Substitutions in a minibinder against a MafI family immunity protein

The site on this target, a MafI family immunity protein from Bacteroidota, posed a problem of mixed chemistry. Its helices and loops placed carboxylates, amides and hydroxyls beside aromatic and aliphatic side chains, so a binder had to cover nonpolar surface without depriving polar groups of partners.

Target sequence: MNKLNDTLNRLIEISKVLGLNDIDLNSAREYVMHNEYGLSFDTLITQLYEYDIEINIEFYELLVQIGKVLNLDENSYSFMKELIRDGKTIPKTVKDELSIVITSLKK

Starting minibinder, 92 residues: MSFPERALRILEAVLEAFENPEVREKVGYEDLPEAATKLNRLFSRAVNEAEPSDREVLLRIAEIGEKLAEATGFKVFAAFAKFAREKEEELR

Predicted complex (target, then binder):
């Protein structure tokens, strides 16, 4: 099983719950299906930022872990820190999923 | 030629193309995210590889990023313009 493939698909579904539109979600999914993991990651973060979609610190931690796997410099995604707010609008289902995914990457 | 200088030339060509009304009207919603993604990698690498001799190039890259943000509406270009300006200041 490709761990990065799994992780990106979960990030896509988390992004859906956070409110990213279906056009961008489908683009990110298409990239994963063609093993274009970097393009999928970049699509998600670029479009989440464009639509000012709130994330939390755990979401950013997941971005850091994916960025390291992709061998990206931090400034490739650090702009996403601007989307970290108080987290009150972040659904519990997202917080739970993030905890699961992050824990699985550390193993 | 340094990578930041090569990136500047590419970014200048991209901006000039977007300033062409015919090109702008052909660019669809789905094409803009793909183009932005590829340009983000170009910006990121240019900033990361910049040396003190590239400081003026970084300022020009930042200006183009700001113009691309205005022309396309994608905020990420403004973020990368900010990074280029911060890197230039760091290299002083």
């Amino acid at each position: 099983m490709n761990k990065l493939n799994d992780t990106l698909n979960r990030l896509i579904e988390i992004s859906k719950v956070l409110g990213l539109n279906d056009i961008d979600l489908n683009s990110a999914r298409e990239y994963v299906m063609h093993n274009e993991y970097g393009l999928s990651f970049d699509t998600l973060i670029t479009q989440l930022y464009e639509y000012d979609i709130e994330i939390n610190i755990e979401f950013y931690e997941l971005l850091v872990q994916i960025g390291k796997v992709l061998n990206l410099d931090e400034n490739s995604y650090s702009f996403m820190k601007e989307l970290i707010r108080d987290g009150k609008t972040i659904p519990k289902t997202v917080k739970d999923e993030l905890s699961i995914v992050i824990t699985s990457l550390k193993k | 030629m340094s990578f930041p200088e090569r990136a500047l030339r590419i970014l200048e060509a991209v901006l000039e193309a977007f300033e062409n009304p015919e090109v702008r009207e052909k660019v669809g919603y789905e094409d803009l995210p793909e183009a932005a993604t590829k340009l983000n990698r170009l910006f990121s690498r240019a900033v990361n590889e910049a040396e003190p001799s590239d400081r003026e190039v970084l300022l020009r890259i930042a200006e183009i990023g700001e113009k691309l943000a205005e022309a396309t509406g994608f905020k990420v270009f403004a973020a990368f313009a900010k990074f280029a300006r911060e890197k230039e200041e760091e290299l002083r």

All structures and changes in binding were computed, and none was measured. The starting design could not be placed on the target with confidence. Each step applied script-chosen substitutions to the incumbent, the best design so far. Residues belong to the binder unless assigned to the target.

Step 1. The binder carrying Glu30 to Met and Asn48 to Glu in helix 3, with Val76 to Met in helix 5, was predicted to underperform the starting design. Neither had a reliable placement on the target, so contacts could not explain the difference.

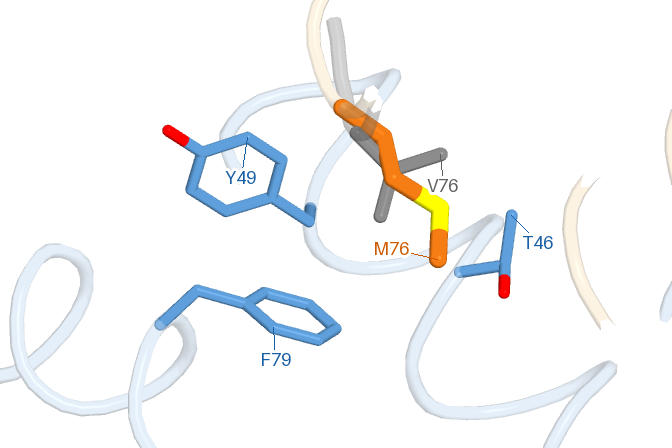
Val76 to Met, with the old side chain in gray, the new one in orange, and target Thr46, Tyr49 and Phe79 in blue. In every panel, a dashed line is a polar contact in that particular model; the discussion ignores those that don't recur across predictions.

Step 2. With Phe74 to Trp in a loop and Val76 to Leu in helix 5, predicted engagement with the target faded. Both substitutions enlarged hydrophobic side chains, but the complex remained too uncertain to interpret, and the starting design stayed.

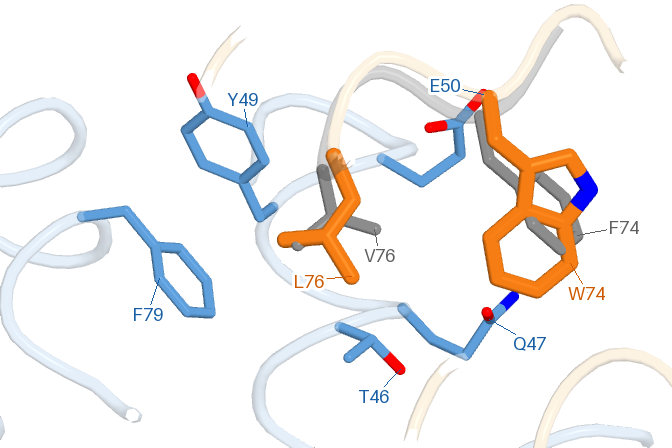
Val76 to Leu and Phe74 to Trp, with target Thr46, Gln47, Tyr49, Glu50 and Phe79.

Step 3. Taken alone, Arg41 to Asn in helix 3 was expected to make binding less tight than the incumbent's. Losing a positive charge may have weakened attraction to an acidic site, though no dependable contacts supported that reading.

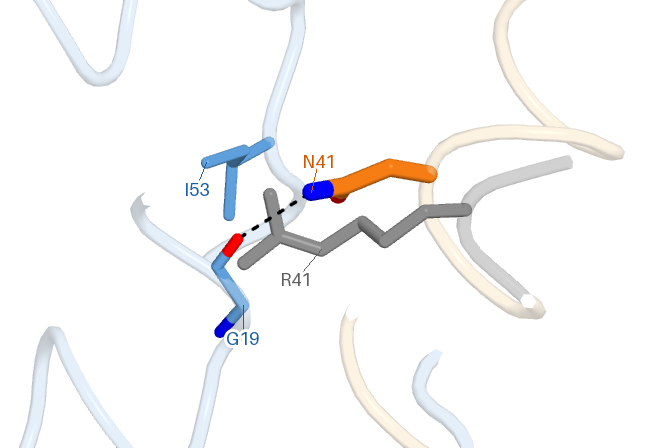
Arg41 to Asn, with the old binder laid onto the new pose, and target Gly19 and Ile53.

Step 4. Relative to the incumbent, Pro33 to Ile and Asn40 to Arg in helix 3, with Phe74 to Met in the loop, seemed in the prediction to favor complex formation. A well-defined complex emerged. Ile33 rested against target Gln47, and Met74 grazed target Thr46, Gln47 and Glu50. Arg40 formed a salt bridge with target Asp42, hydrogen-bonded to target Ser76 and lay against target Phe79. Removing a proline plausibly steadied the helix, but no substitution was isolated. All three were carried forward.

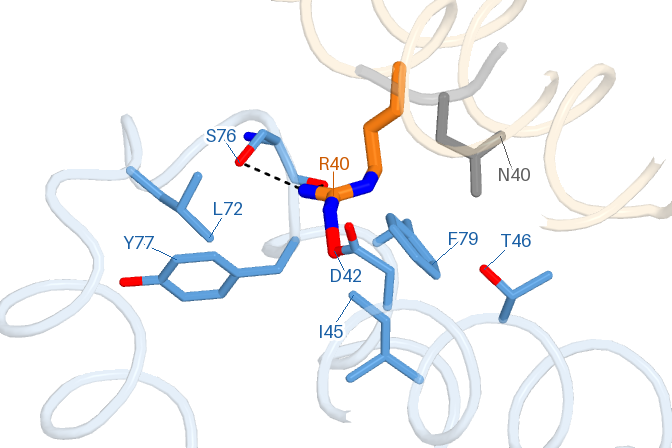
Asn40 to Arg, with target residues including Asp42, Ser76 and Phe79.

Step 5. The binder bearing Asn48 to Tyr in helix 3 and Lys75 to Arg in helix 5 was predicted to stick worse than the incumbent. Asn48 had hydrogen-bonded to target Asp73 and Asn75, while Lys75 had lain along target Tyr49 and Glu50, hydrogen-bonding to the latter. The placement became uncertain, perhaps because one or both larger replacements fitted poorly.

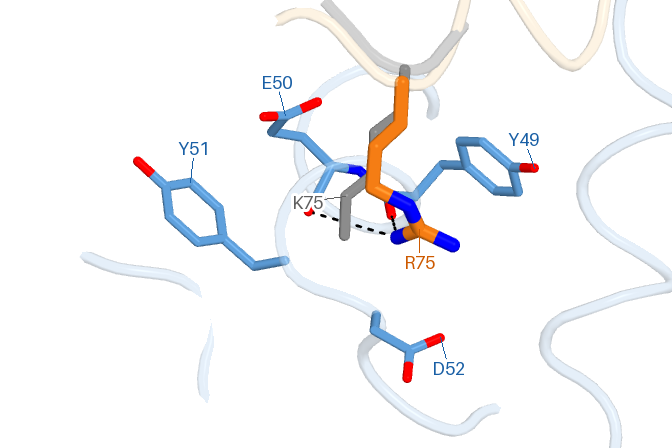
Lys75 to Arg, with target Tyr49, Glu50, Tyr51 and Asp52.

Step 6. Swapping Tyr29 to Phe, Glu30 to Ile and Arg40 to Gly, all in helix 3, left a far weaker predicted binder with no settled position. Phenylalanine lacked the hydroxyl that had presumably linked Tyr29 to target Asp24. Glycine removed the salt bridge to target Asp42 and may have loosened the helix. Glu30 had made no lasting contact.

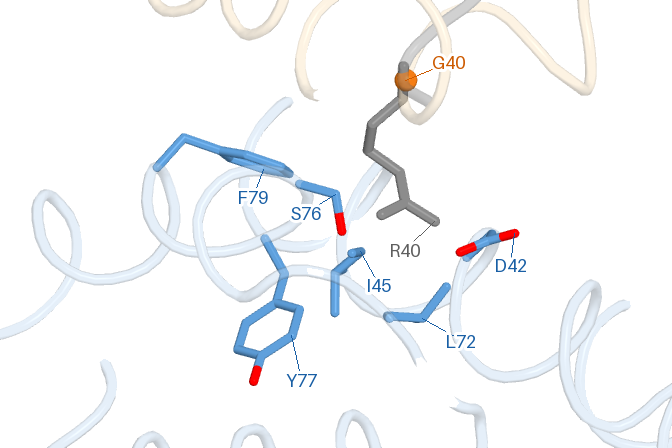
Arg40 to Gly, laid onto the earlier design's pose, with target Asp42, Ser76 and Phe79.

Step 7. The binder carrying Thr37 to Trp in helix 3 roughly matched the incumbent in computed binding. Threonine had touched target Leu39 and Asp42, and the indole additionally reached target Gly38 and Leu72. Tyr29 gained contact with target Ser27, but Arg41 lost its salt bridge to target Asp42. The gains and the loss may have cancelled, and Thr37 stayed.

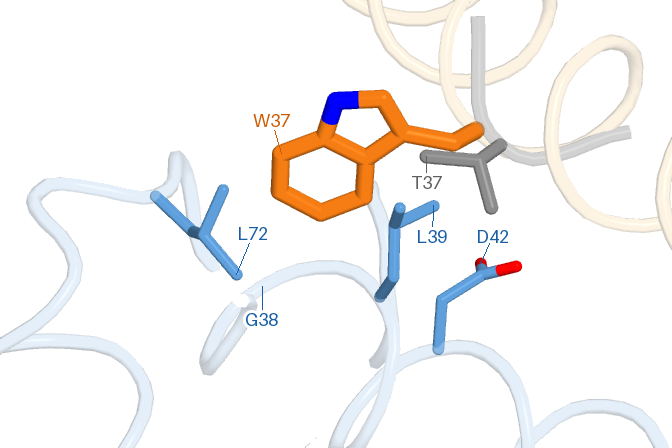
Thr37 to Trp, with target Gly38, Leu39, Asp42 and Leu72.

Step 8. With Ile33 to Ser and Lys75 to Pro, modelled engagement faded sharply, and the complex became ill-defined. Serine offered less surface to target Gln47. Proline may have distorted helix 5 just where the Lys75 backbone had hydrogen-bonded to target Glu50.

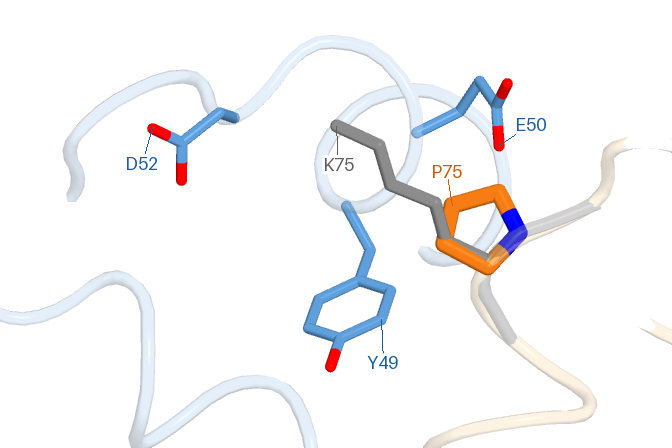
Lys75 to Pro, laid onto the earlier design's pose, with target Tyr49, Glu50 and Asp52.

Step 9. Taken together, Thr37 to Ser, Arg40 to Gln and Lys75 to Asn were expected to loosen binding greatly. No trustworthy arrangement remained. Every side chain became shorter, and positive charges disappeared beside target Asp42 and Glu50, so reduced packing, reduced attraction or both could have been responsible.

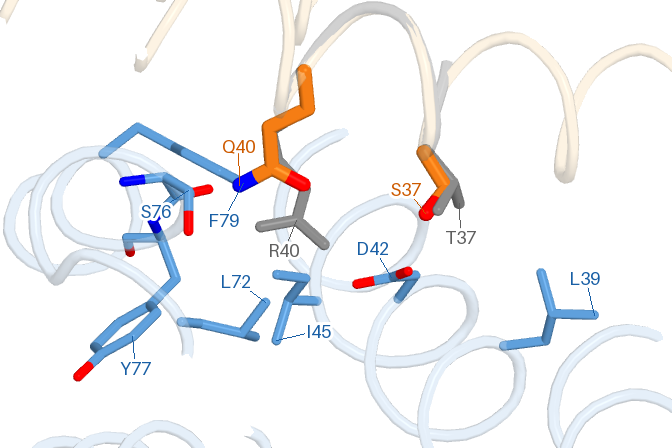
Arg40 to Gln and Thr37 to Ser, laid onto the earlier design's pose, with target Leu39, Asp42, Ser76 and Phe79.

Step 10. Relative to the incumbent, Ile33 to His was computed to disfavor complex formation. Isoleucine had leaned on target Gln47, whereas the histidine variant could not be positioned reliably. This single substitution suggested that an aliphatic side chain suited the spot better than a polar ring, even opposite a polar residue.

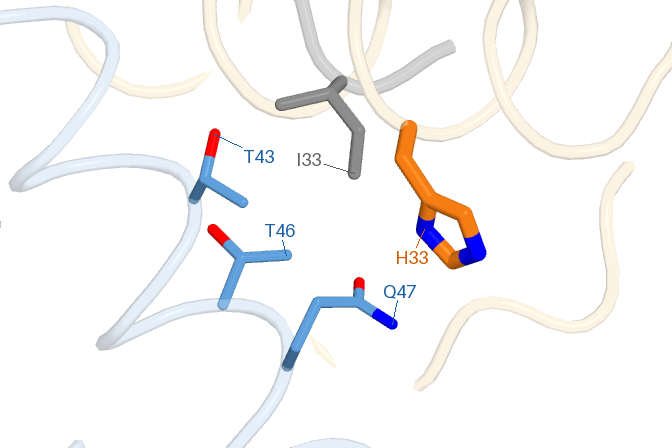
Ile33 to His, with target Thr43, Thr46 and Gln47.

Step 11. The binder bearing Ala79 to Glu in helix 5 was predicted to stick far worse than the incumbent, and its placement became unclear. The alanine methyl had nestled against target Tyr49 and Phe79. A longer, charged side chain probably paid heavily for shedding water beside those rings.

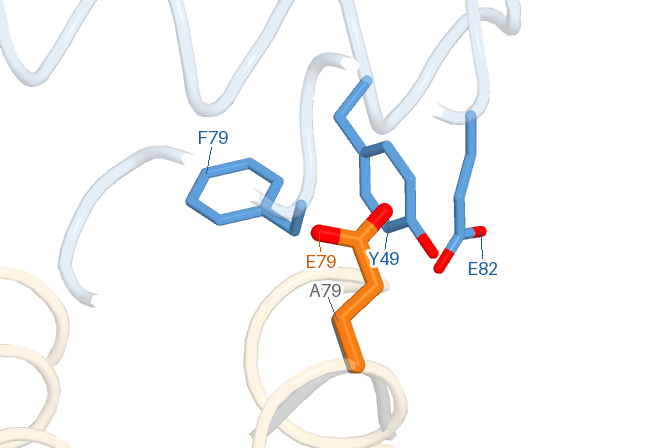
Ala79 to Glu, laid onto the earlier design's pose, with target Tyr49, Phe79 and Glu82.

Step 12. Swapping Glu34 to Leu in helix 3 gave a stronger predicted binder, which became the incumbent. Glutamate had held no persistent contact, and leucine only brushed target Leu39. So light a touch explained little, although removing negative charge near an acidic surface, or stabilizing the helix, may have helped.

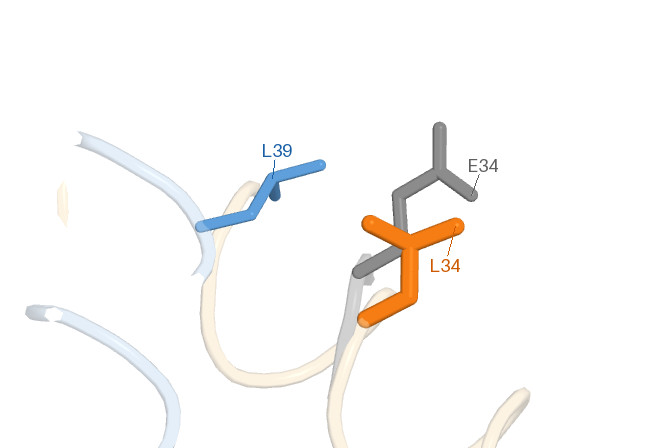
Glu34 to Leu, with target Leu39.

Step 13. The binder carrying Ala79 to Leu fell short of the incumbent in modelled binding. Leucine still met target Tyr49 and Phe79, but Ile33 lost contact with target Thr43. Arg40 gained target Ile45 while giving up packing and a hydrogen bond with target Ser76. The extra bulk apparently shifted the interface, suggesting that size mattered here as well as polarity.

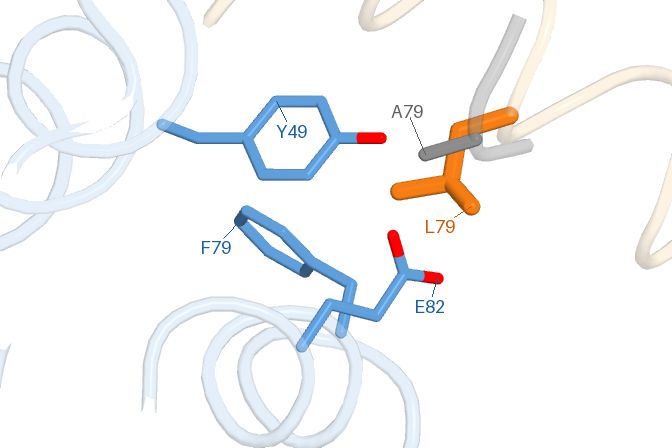
Ala79 to Leu, with target Tyr49, Phe79 and Glu82.

Step 14. With Ser44 to Lys in helix 3, predicted engagement fell steeply. Serine had fitted against target Asn75 and Ser76, hydrogen-bonding to the asparagine through both backbone and side chain. The variant had no clear binding geometry, probably because this close approach left no room for lysine.

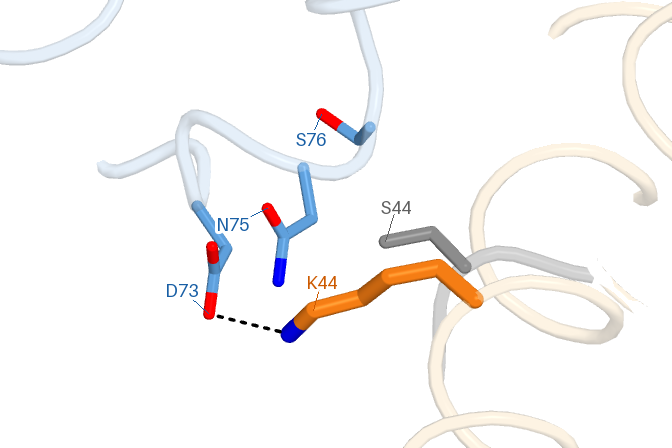
Ser44 to Lys, with target Asp73, Asn75 and Ser76.

Step 15. Taken together, Tyr29 to His, Ala36 to Ser and Arg40 to Gln in helix 3 were expected to leave binding about as tight as the incumbent's. His29 kept a hydrogen bond to target Asp24 but lost tyrosine's packing and its bond to target Gln47. Ser36, like alanine, skimmed target Thr46. Gln40 retained only faint contacts, while Leu34 and Val76 settled against target Leu39 and Thr46, respectively. The Arg40 salt bridge thus looked dispensable in this combination, but the variant was not adopted.

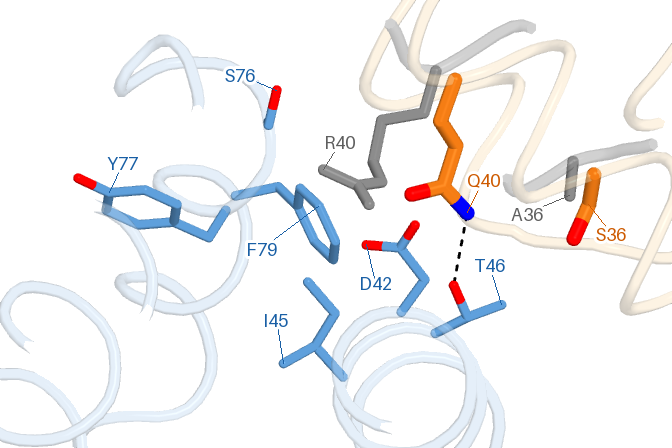
Arg40 to Gln and Ala36 to Ser, with target Asp42, Thr46, Ser76 and Phe79.

Step 16. Relative to the incumbent, Tyr29 to Val and Arg40 to Thr were computed to disfavor complex formation strongly. Valine kept none of tyrosine's contacts with target Ile23, Asp24 and Gln47, and Thr40 met only target Ser76. Comparison with step 15 hinted that hydrogen bonding at position 29 mattered, although the two β-branched residues could also have destabilized helix 3.

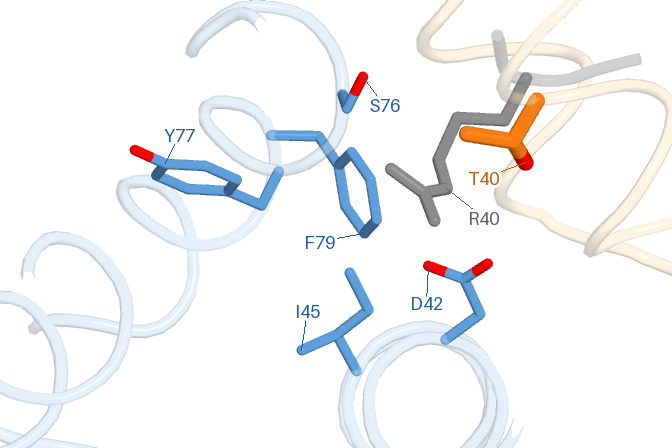
Arg40 to Thr, with target Asp42, Ser76 and Phe79.

Step 17. The binder bearing Thr37 to Leu and Ser44 to Tyr was predicted to hold the target far worse than the incumbent. Position 37 exchanged target Asp42 for target Thr46. Tyr44 still lay against target Asn75 and Ser76 but lacked serine's hydrogen bonds, and Tyr29 lost target Ile23 and Asp24. Added bulk may have displaced helix 3.

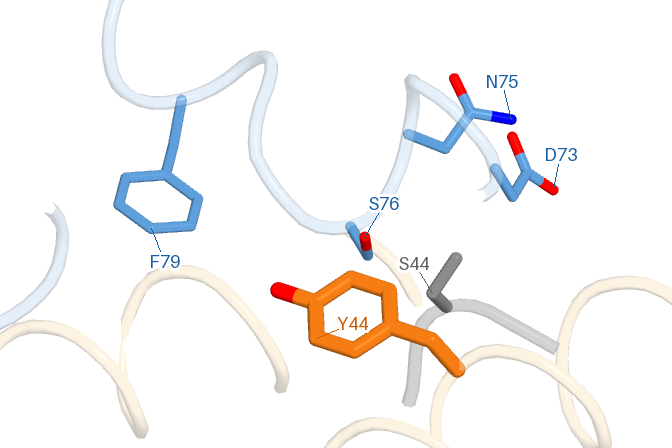
Ser44 to Tyr, with target Asp73, Asn75, Ser76 and Phe79.

Step 18. Swapping Arg41 to Leu in helix 3 and Phe80 to Gln in helix 5 produced a stronger binder in the prediction. Leu41 gave up the salt bridge to target Asp42 and only lightly touched target Asp42, Leu72 and Ser76. Where Phe80 had grazed target Phe79, Gln80 hydrogen-bonded to the backbone of target Asn75, and Asn48 gained packing against target Asp73. These gains may have outweighed the lost charge pair, but neither substitution was tested alone. Both were kept.

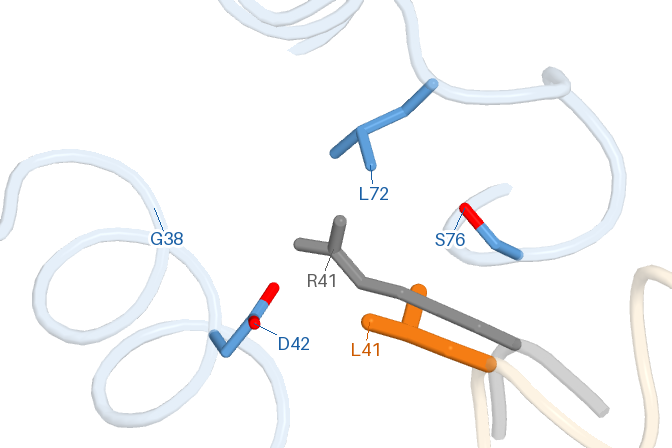
Arg41 to Leu, with target Gly38, Asp42, Leu72 and Ser76.

Step 19. The binder carrying Arg40 to Asn outperformed the incumbent in predicted binding and replaced it. Asparagine, the starting residue, kept the hydrogen bond to the backbone of target Ser76 without arginine's packing or salt bridge. Tyr29 gained a hydrogen bond to target Tyr51, and Val76 met target Thr46. Ser44 moved a hydrogen bond from the side chain of target Asn75 to its backbone, while Asn48 lost its bond to that residue. The compact amide may have let the helices seat better in this background.

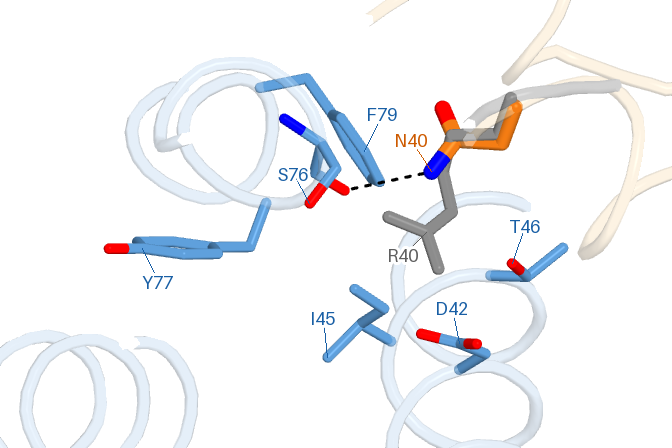
Arg40 to Asn, with target Asp42, Thr46, Ser76 and Phe79.

The step 19 design was the best of the series, ranking far above the start in predicted binding, with a confidently modelled interface. It differed from the start by Pro33 to Ile, Glu34 to Leu, Arg41 to Leu, Phe74 to Met and Phe80 to Gln.

Final sequence: MSFPERALRILEAVLEAFENPEVREKVGYEDLILAATKLNLLFSRAVNEAEPSDREVLLRIAEIGEKLAEATGMKVFAAQAKFAREKEEELR

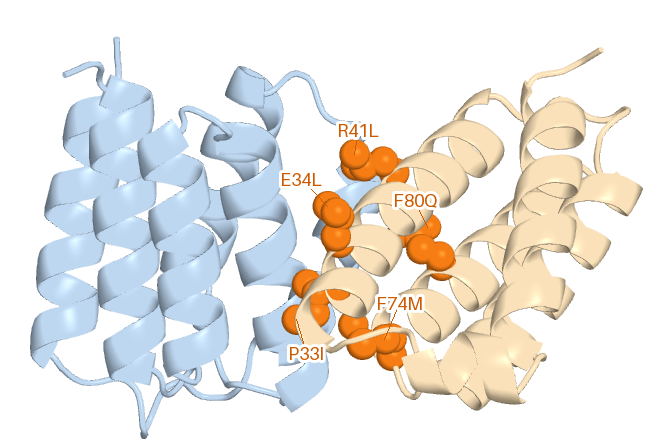
The whole final complex, with the target pale blue, the binder pale orange and the side chains that differ from the start as orange spheres.

The predictions favored an interface carried by helices 3 and 5. On helix 3, they favored a hydrogen-bonding ring at position 29 facing target Asp24, aliphatic Ile33 against target Gln47, and leucine over glutamate at position 34. Thr37 rested on target Asp42, at a position that also tolerated tryptophan. Compact polar side chains at Asn40, Ser44 and Asn48 supplied hydrogen bonds to the target's Asp73, Asn75 and Ser76 region, often to its backbone.

On helix 5, the favored design covered target Thr46, Tyr49 and Phe79 with nonpolar Val76, Ala79 and Phe83, the last of which was never varied. Lys75 lay along target Tyr49 and Glu50, and the Gln80 amide reached the backbone of target Asn75.

The predictions disfavored larger residues at positions 44 and 79 and histidine at 33. Proline or glycine in the contacting helices also looked unfavorable, though only combined substitutions tested them. Despite the site's acidity, the best design had no salt bridge to target Asp42, and the predictions ultimately favored close fit and well-placed hydrogen bonds over that charge pairing.